Scientist: A phenylalanine sits in a loop of bacterial TsaE, a tRNA threonylcarbamoyladenosine biosynthesis protein, just before a strand. That region is the site for a 93-residue minibinder.

The target is: MKKVSNSVTSTLKIGRIISRHLQPGDIILLYGALGAGKTVLAKGIAQGLGISKDKVISPTFVLLRVHKGKHPLHHFDFYRLKAPHDILALGYEEYFYSEGITLIEWPERLKFLLPKEFLKIKLSAKAANSRVLEFIARGPAYKRLLGKFNEDLRD

The starting binder is: VDKKALKKAVDEMLNSKLGEPVIMPLPKGYATLYKAEEDPSKIRAVLAIKSPLTDDPNSGEFEIKLAYVTYSKSASLDEVVKLFEDKYNEAEN

Predicted complex (target, then binder):
């Protein structure tokens, strides 16, 4: 499924719509180049969970932020991760496979640690202020979740 | 950073028969030391440092920063300790 966003405000709104259907334990993977709008989308999701968007930033040196909202939000950013093994001692599984919502930027850095089931969102530039968001579900629960998003995201 | 604990962790890692990673505590986190896969003459340490996000200690909101130190097995322990301290202090602040 693909959706076009023509503004920061539209991307935030898409994030809030996605958050309506999230359940504890849900994992969202955000793909896209630097500046593609991943953090803006993350802010929108956080808003829908009752977390101030000002608390959600694009971390340069931060691996994980844990926010409290309607559900705990585990916001990972693996941009600086050198090897997947570097997060084993962190107990990352405790966050991925728990009662919170897990949101992962730069998930390609995880390699063999990548979750088997997830909602993937790929952001790419269409024009200067326009983004294409591509939604891909892996696993039965995420396919149902994507169906609910698609109903709400219709014009 | 505790220099005595760091010396011990470096010694354990270098003397490990199986080359297993060594985990050591930090004041606000931990470090994992292991032989760098890309260069067996080097040691990599990954520091995970936890900080609260709010002034409320009961909020349950926090962040974790990663910092990396990569150094030669031939480096002196004093050099390694300084690299760790510099990276830990940078990440904490």
């Amino acid at each position: 499924m693909k959706k076009v966003s023509n503004s920061v405000t539209s991307t935030l709104k898409i994030g809030r719509i996605i958050s309506r259907h999230l359940q504890p334990g849900d994992i969202i993977l955000l793909y896209g180049a630097l500046g593609a709008g991943k953090t803006v989308l993350a802010k929108g999701i956080a808003q829908g969970l009752g977390i101030s968007k000002d608390k959600v930033i694009s971390p340069t040196f931060v691996l994980l932020r844990v926010h409290k909202g309607k559900h705990p939000l585990h916001h990972f950013d693996f941009y600086r991760l050198k090897a997947p093994h570097d997060i084993l001692a962190l107990g990352y599984e405790e966050y991925f496979y728990s009662e919170g919502i897990t949101l992962i930027e730069w998930p390609e850095r995880l390699k063999f640690l990548l979750p088997k089931e997830f909602l993937k969102i790929k952001l790419s530039a269409k024009a200067a202020n326009s983004r294409v968001l591509e939604f891909i579900a892996r696993g039965p629960a995420y396919k149902r979740l994507l169906g609910k998003f698609n109903e709400d995201l219709r014009d | 950073v505790d220099k005595k604990a760091l010396k011990k962790a470096v010694d354990e890692m270098l003397n490990s028969k199986l080359g297993e990673p060594v985990i050591m505590p930090l004041p606000k986190g931990y470090a994992t030391l292991y032989k760098a896969e890309e260069d067996p003459s080097k040691i990599r340490a990954v520091l995970a440092i936890k900080s609260p996000l709010t002034d409320d200690p009961n909020s349950g909101e926090f962040e974790i920063k990663l910092a990396y130190v990569t150094y030669s097995k031939s480096a002196s322990l004093d050099e390694v300790v300084k690299l760790f301290e510099d990276k830990y202090n940078e990440a904490e602040n």

How do they meet?

Colleague: Every structure and outcome here is computed, not measured. The binder's fourth strand pairs with the target strand around L64 and V66, beside that phenylalanine, F61. The binder's sheet also covers the target's helical D86, A89 and L90. Each variant is compared with the parent, the best design so far.

Scientist: Where does the binder's A67->L variant stand relative to the parent?

Colleague: Ahead in predicted binding, so it becomes the parent. Alanine in this fourth-strand position makes no lasting contact, whereas leucine reaches the target's F61. Binder L66 also gains a backbone hydrogen bond with F61, and binder E90 meets it too. Covering the ring with a larger nonpolar side chain probably steadies this end of the pairing.

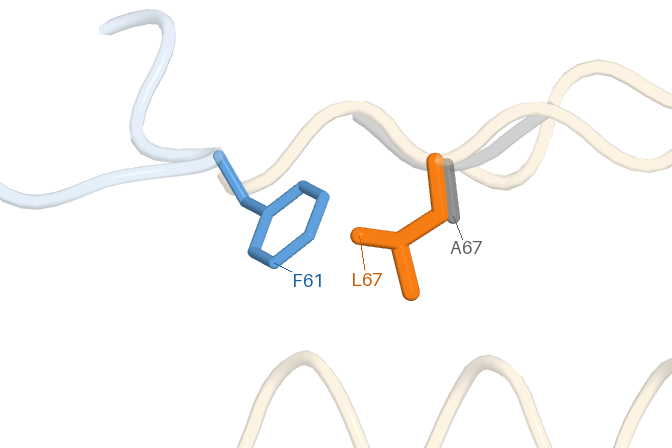
A67->L beside target F61, with the old side chain gray, the new one orange and target residues blue. Here and below, any dashes link polar atoms that lie close in one sampled model; the text goes by what most predictions agree on, which may be fewer bonds.

Scientist: What does L66->M, next door, do to binding?

Colleague: Nothing notable in the prediction, and leucine stays. Methionine keeps the backbone bond to target F61 and the contact with L63, and also reaches L81, without evident benefit.

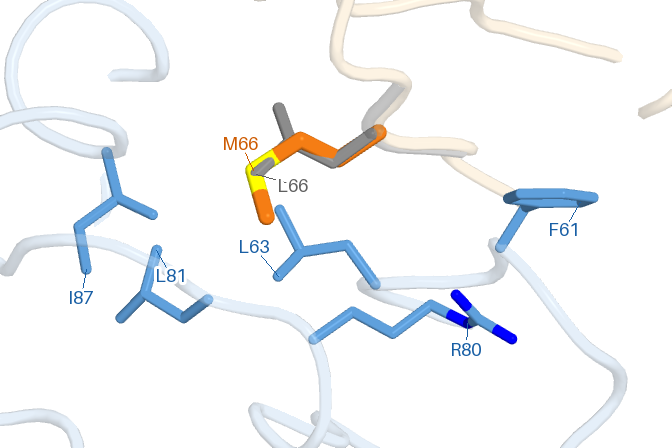
L66->M with target F61, L63, R80, L81 and I87.

Scientist: Do E37->K and L53->A together strengthen binding?

Colleague: No, predicted binding gets weaker, so both are dropped. The binder's second-strand E37 grazes target H85, and lysine loses that touch. In a binder loop, L53 rests against target R65, which alanine hardly reaches. Binder E90 also leaves target F61. Less cover for the arginine could matter, but neither substitution is isolated.

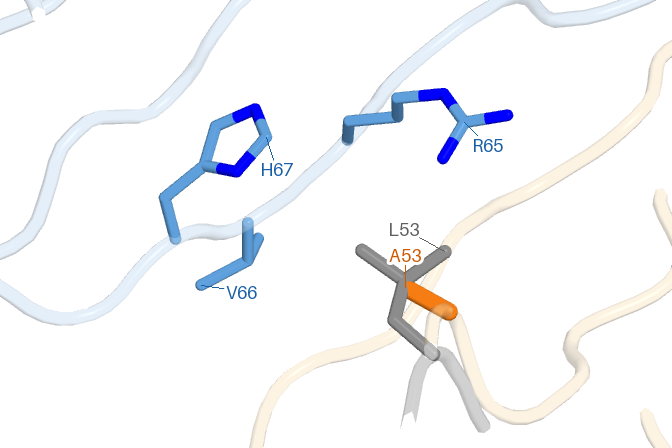
L53->A with target R65, V66 and H67.

Scientist: How does the variant with G60->F and F62->L compare?

Colleague: It is predicted far behind and is discarded. Binder F62 normally makes a backbone bond with target V66 and nestles against V66 and Y95. Now F60, replacing a loop glycine that only skims V66 and K68, takes that role, while L62 pairs with target L64. The binder is displaced, and its E61 trades a salt bridge with target K55 for one with R65. The strand seems to slip out of register, perhaps following the relocated ring.

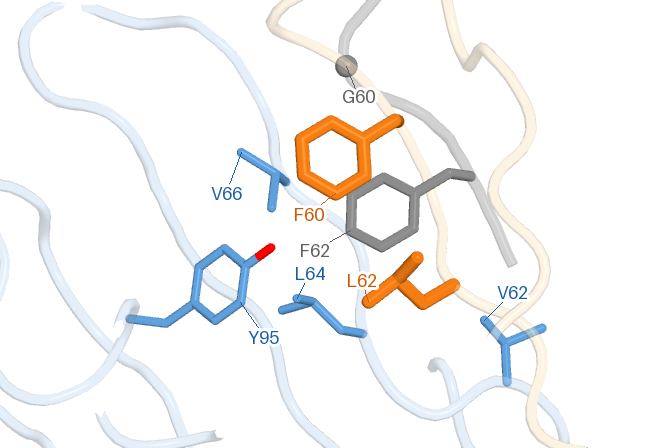
G60->F and F62->L with target V62, L64, V66 and Y95, the old binder overlaid on the new pose.

Scientist: What is the effect of K7->R?

Colleague: Modelled binding holds steady, and the parent stands. Both are positively charged, and neither engages the target from this position in the binder's first helix.

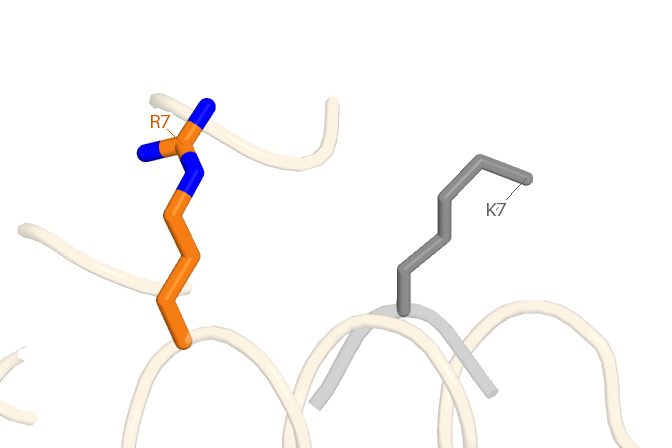
K7->R with the old binder overlaid on the new pose and no target residue close enough to draw.

Scientist: Does S51->T strengthen binding?

Colleague: Yes, it is predicted to, and it is carried forward. The contacts don't say why: neither residue engages the target from the binder's third strand, and binder Y30 actually loses interactions with target A89 and L90. Threonine generally suits strands better than serine, so an effect on the fold is possible.

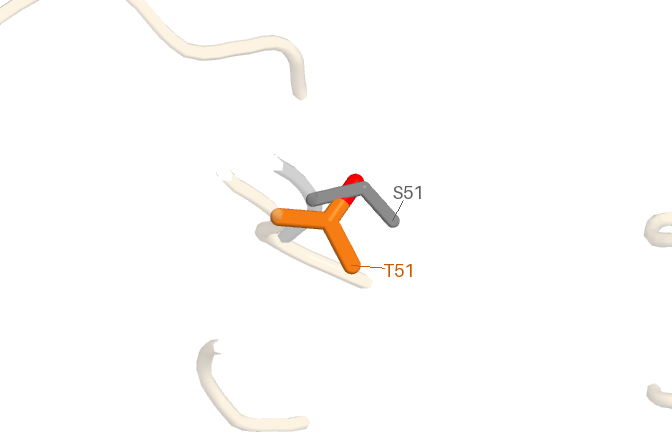
S51->T, with no target residue close enough to draw.

Scientist: With T51 in place, where does L66->M stand?

Colleague: Behind in the prediction, so leucine stays. In this parent leucine already reaches target L81 as well as L63 and F61, and methionine merely matches it. Binder Y30 regains its contacts with target A89 and L90, so no lost contact explains the decline. A neutral substitution in one background can be costly in another.

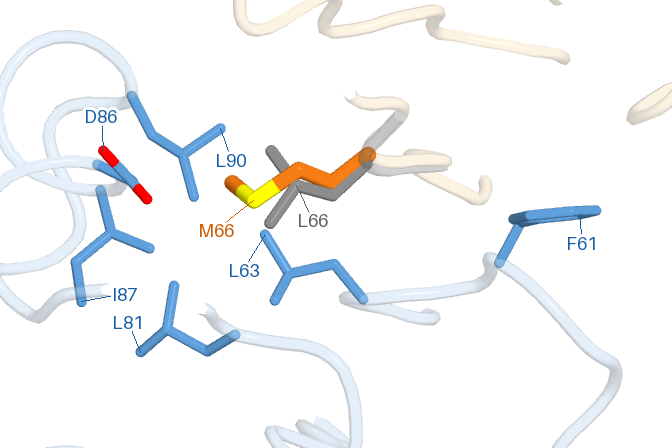
L66->M with target F61, L63, L81, D86, I87 and L90.

Scientist: What do A48->V and E61->P do?

Colleague: They weaken predicted binding and are not kept. The binder's third-strand A48 fits against target L90, while the bulkier valine makes only glancing contact. Binder E61, in the fourth strand, forms a salt bridge with target K55, lies against H67 and K68, and hydrogen-bonds to the K68 backbone. Proline retains only a contact with K68. It has neither a charge nor a backbone NH, which plausibly hurts, though valine may share the blame.

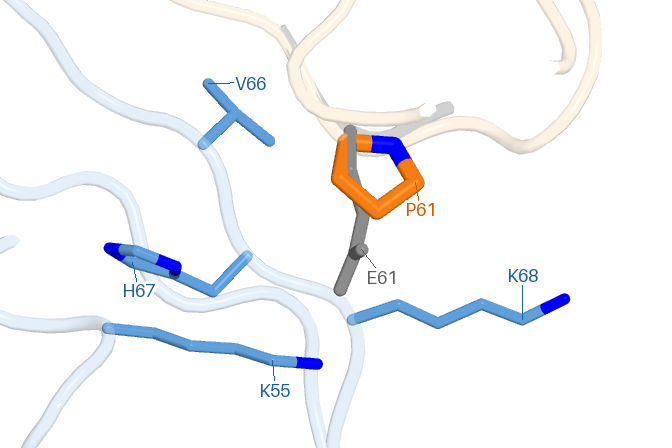
E61->P with target K55, V66, H67 and K68.

Scientist: Does pairing L53->I with L66->E strengthen binding?

Colleague: No, computed binding stays about the same, as does the parent. Isoleucine preserves the contact with target R65. Glutamate keeps target F61 and L63 but loses L81 and brings a negative charge near D86, which loses its contact with binder V46 and its hydrogen bond with binder Y68. Meanwhile binder E37 gains a hydrogen bond to target H85, so gains and losses may cancel.

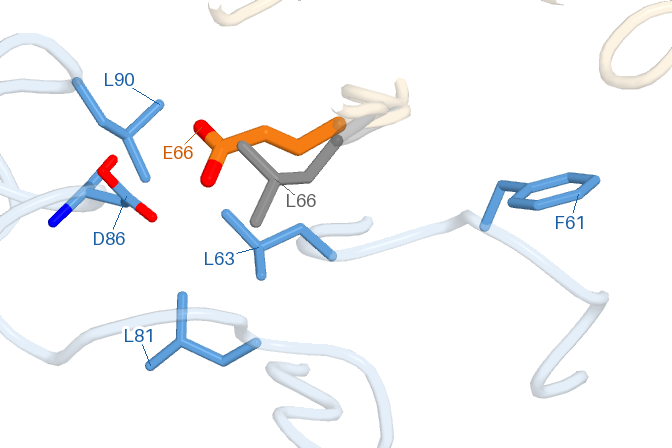
L66->E with target F61, L63, L81, D86 and L90.

Scientist: Where does the Y34->K and K65->R variant fall?

Colleague: Far behind, by prediction, and both are dropped. The binder's second-strand Y34 spreads over target D86, A89 and L90 and hydrogen-bonds to the D86 backbone. Lysine bonds to the H85 backbone instead and loses L90. Arginine at binder position 65 keeps lysine's contacts with target F61 and V62, although binder E90 leaves F61. Losing the broad ring over a partly nonpolar patch is the likelier cause, but it isn't isolated.

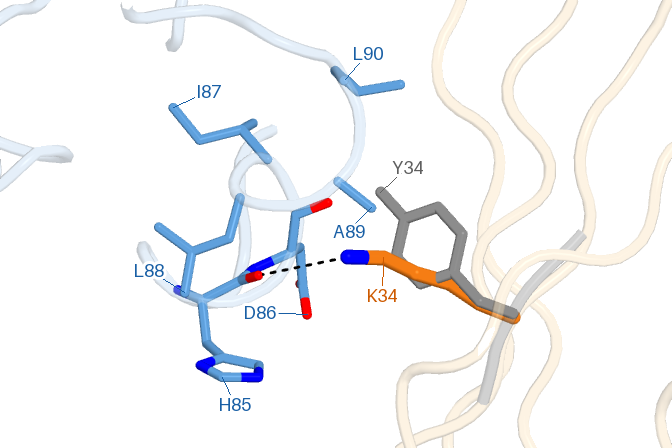
Y34->K with target H85, D86, I87, L88, A89 and L90.

Scientist: What happens with E61->F and F62->L?

Colleague: Predicted binding weakens, so the parent is unchanged. Phenylalanine still lies against target H67 and K68 but gives up the K55 salt bridge and the hydrogen bond to K68. Leucine retains the contacts with target V66 and Y95, while binder V46 loses target D86. Both variants that replace binder E61 fall behind, suggesting its polar interactions matter, though each carries a second substitution.

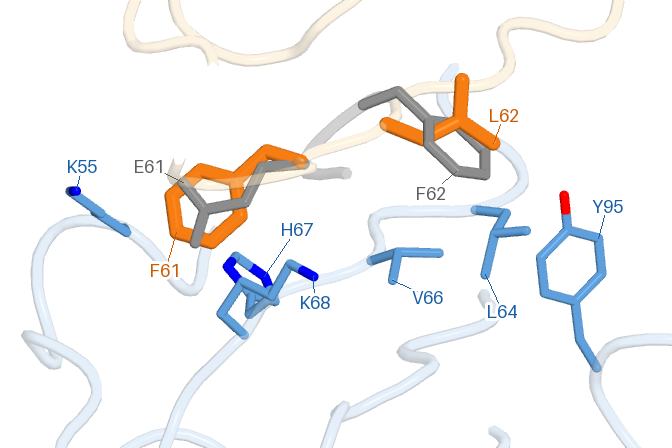
E61->F and F62->L with target K55, L64, V66, H67, K68 and Y95.

Scientist: Does Y68->N improve binding?

Colleague: No, it is predicted to be much weaker, and tyrosine stays. From the binder's fourth strand, Y68 lies against target K82 and D86, hydrogen-bonding to the backbone of the first and to the second. The shorter asparagine only touches K82. Binder L67 and E90 also lose target F61, and Y30's renewed contacts with target A89 and L90 don't compensate. Tyrosine's reach appears to anchor this end of the strand.

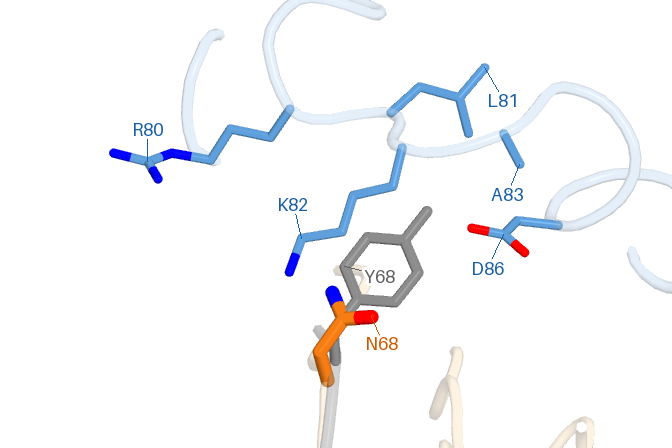
Y68->N with target R80, L81, K82, A83 and D86.

Scientist: How does the reversal L67->A compare with the parent?

Colleague: It falls far behind in the prediction, so leucine remains. Alanine cannot reach target F61, and binder L66's backbone bond and E90's contact with that residue go too. Binder Y30 again returns to target A89 and L90 without rescuing it. Changing position 67 in both directions gives good evidence that leucine supports the interface around F61.

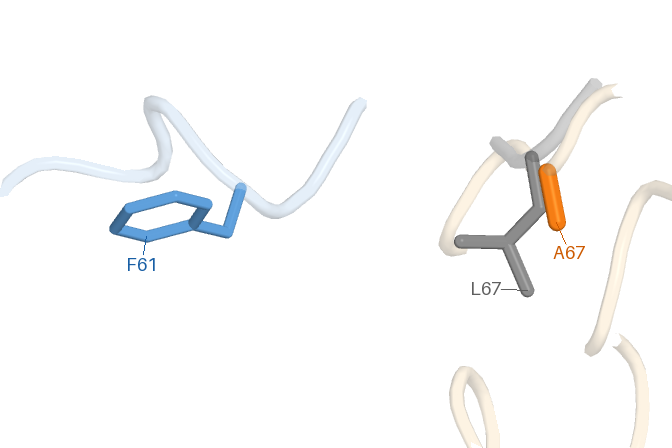
L67->A beside target F61.

Scientist: What does A91->M do to binding?

Colleague: It weakens modelled binding and is discarded. A91, in the binder's second helix, sits against target F61, whereas methionine only brushes it, though binder Y30 gains a hydrogen bond to the target's A89 backbone. A small side chain probably lets the helix approach the ring more closely.

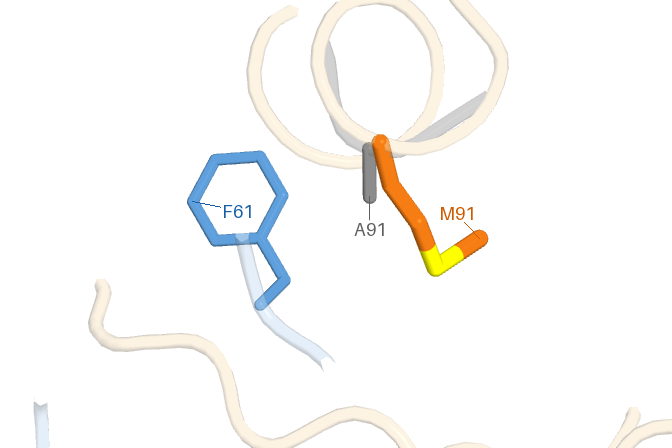
A91->M beside target F61.

Scientist: Does L66->I strengthen binding?

Colleague: No, predicted binding weakens, and leucine is retained. Isoleucine keeps target F61 and L63 but misses L81, while binder Y30 regains target A89 and L90. L81 can't be the whole explanation, since methionine reaches it and also falls behind this parent, while the glutamate variant misses it and stays level. The contacts leave the cause unsettled.

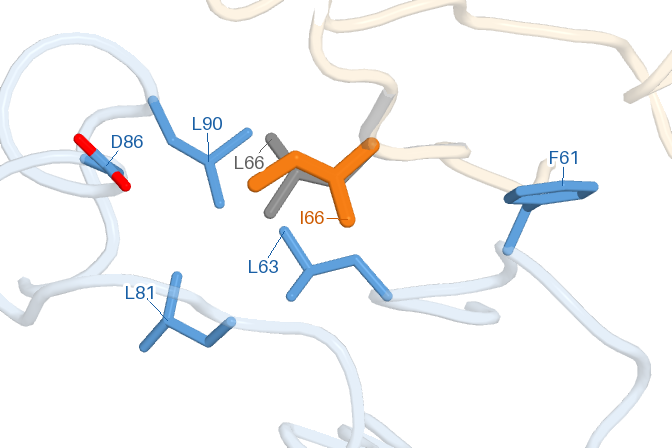
L66->I with target F61, L63, L81, D86 and L90.

Scientist: Where does the variant with R44->H and F62->Y stand?

Colleague: Behind in predicted binding, so neither is kept. The binder's third-strand R44 lies along target K82 and forms a salt bridge with D86; histidine, shorter and mostly uncharged, does neither. Tyrosine keeps target V66 but swaps close packing with Y95 for a hydrogen bond. Either change could be costly, and binder Y30's return to target A89 and L90 doesn't offset them.

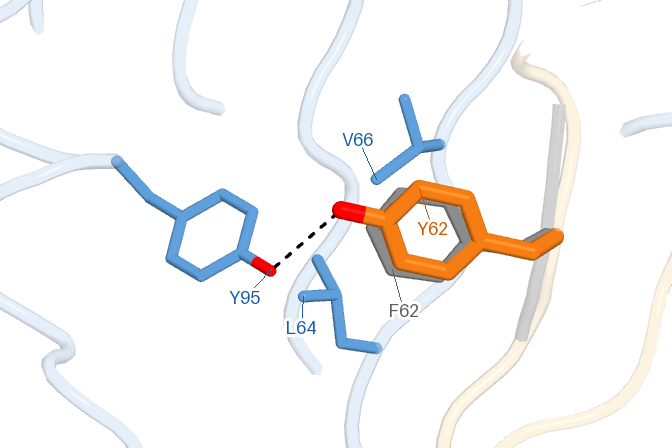
F62->Y with target L64, V66 and Y95.

Scientist: What do E90->A and E92->M do?

Colleague: They strengthen predicted binding, and this variant becomes the parent. Both lie in the binder's second helix. Alanine gives up E90's contact with target F61, position 92 engages the target in neither form, and binder V46 loses target D86, so contacts don't explain the gain. Removing negative charge or stabilizing the helix might, but neither substitution can be credited alone.

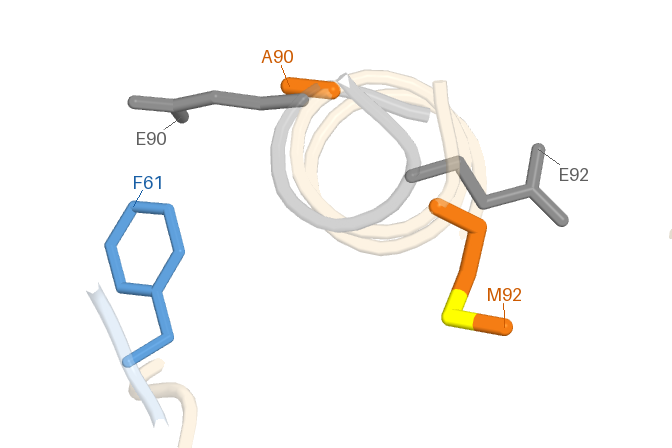
E90->A and E92->M with target F61.

Scientist: Does G19->I strengthen binding?

Colleague: No, the prediction is about level, so glycine stays. In this binder loop, glycine just skims target A89, while isoleucine settles against L88 and A89, and binder Y34 gains contact with target D86. Added nonpolar contact doesn't guarantee an improvement.

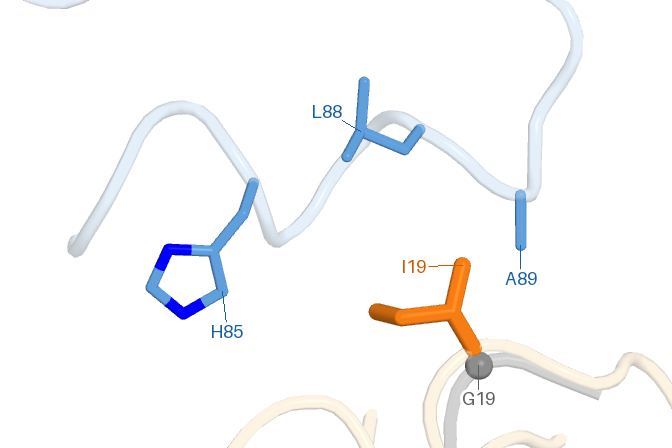
G19->I with target H85, L88 and A89.

Scientist: Which design is best overall?

Colleague: The one carrying A67->L, S51->T, E90->A and E92->M. It is predicted to bind far better than the start, with a confidently modelled interface.

Its sequence is: VDKKALKKAVDEMLNSKLGEPVIMPLPKGYATLYKAEEDPSKIRAVLAIKTPLTDDPNSGEFEIKLLYVTYSKSASLDEVVKLFEDKYNAAMN

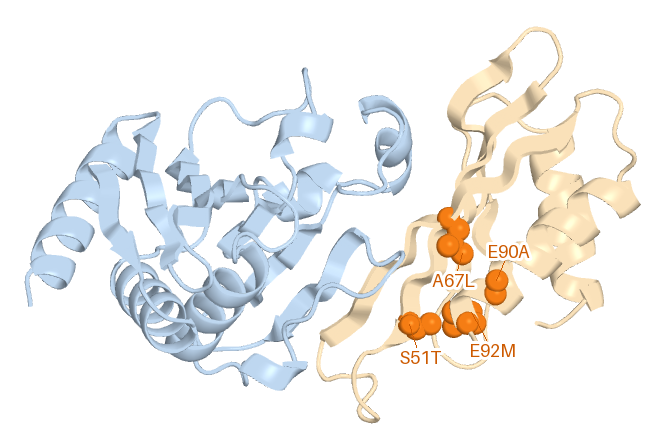
The final complex, with the target pale blue, the binder pale orange and side chains that differ from the start as orange spheres.

Scientist: So what does this target want from a binder?

Colleague: The predictions favor a strand paired in register with target F61 through V66. The clearest side-chain preferences are leucine at binder position 67 and a small alanine at 91, both against target F61, and tyrosine at 68, reaching target K82 and D86. Leucine remains the choice at 66, beside target L63. Threonine at 51 and the A90 and M92 pair help without direct contact.

Paired substitutions give less certain support for binder Y34 and A48 over target L90, F62 against target V66 and Y95, and L53 along target R65. The same goes for complementary charges: binder E61 facing target K55, and binder R44 facing target D86.

The predictions argue against shortening binder positions 67 or 68, crowding 91, or moving the aromatic ring from 62 to 60. They also warn against choosing by added contacts alone, since binder Y30 repeatedly gains them in variants that fall behind.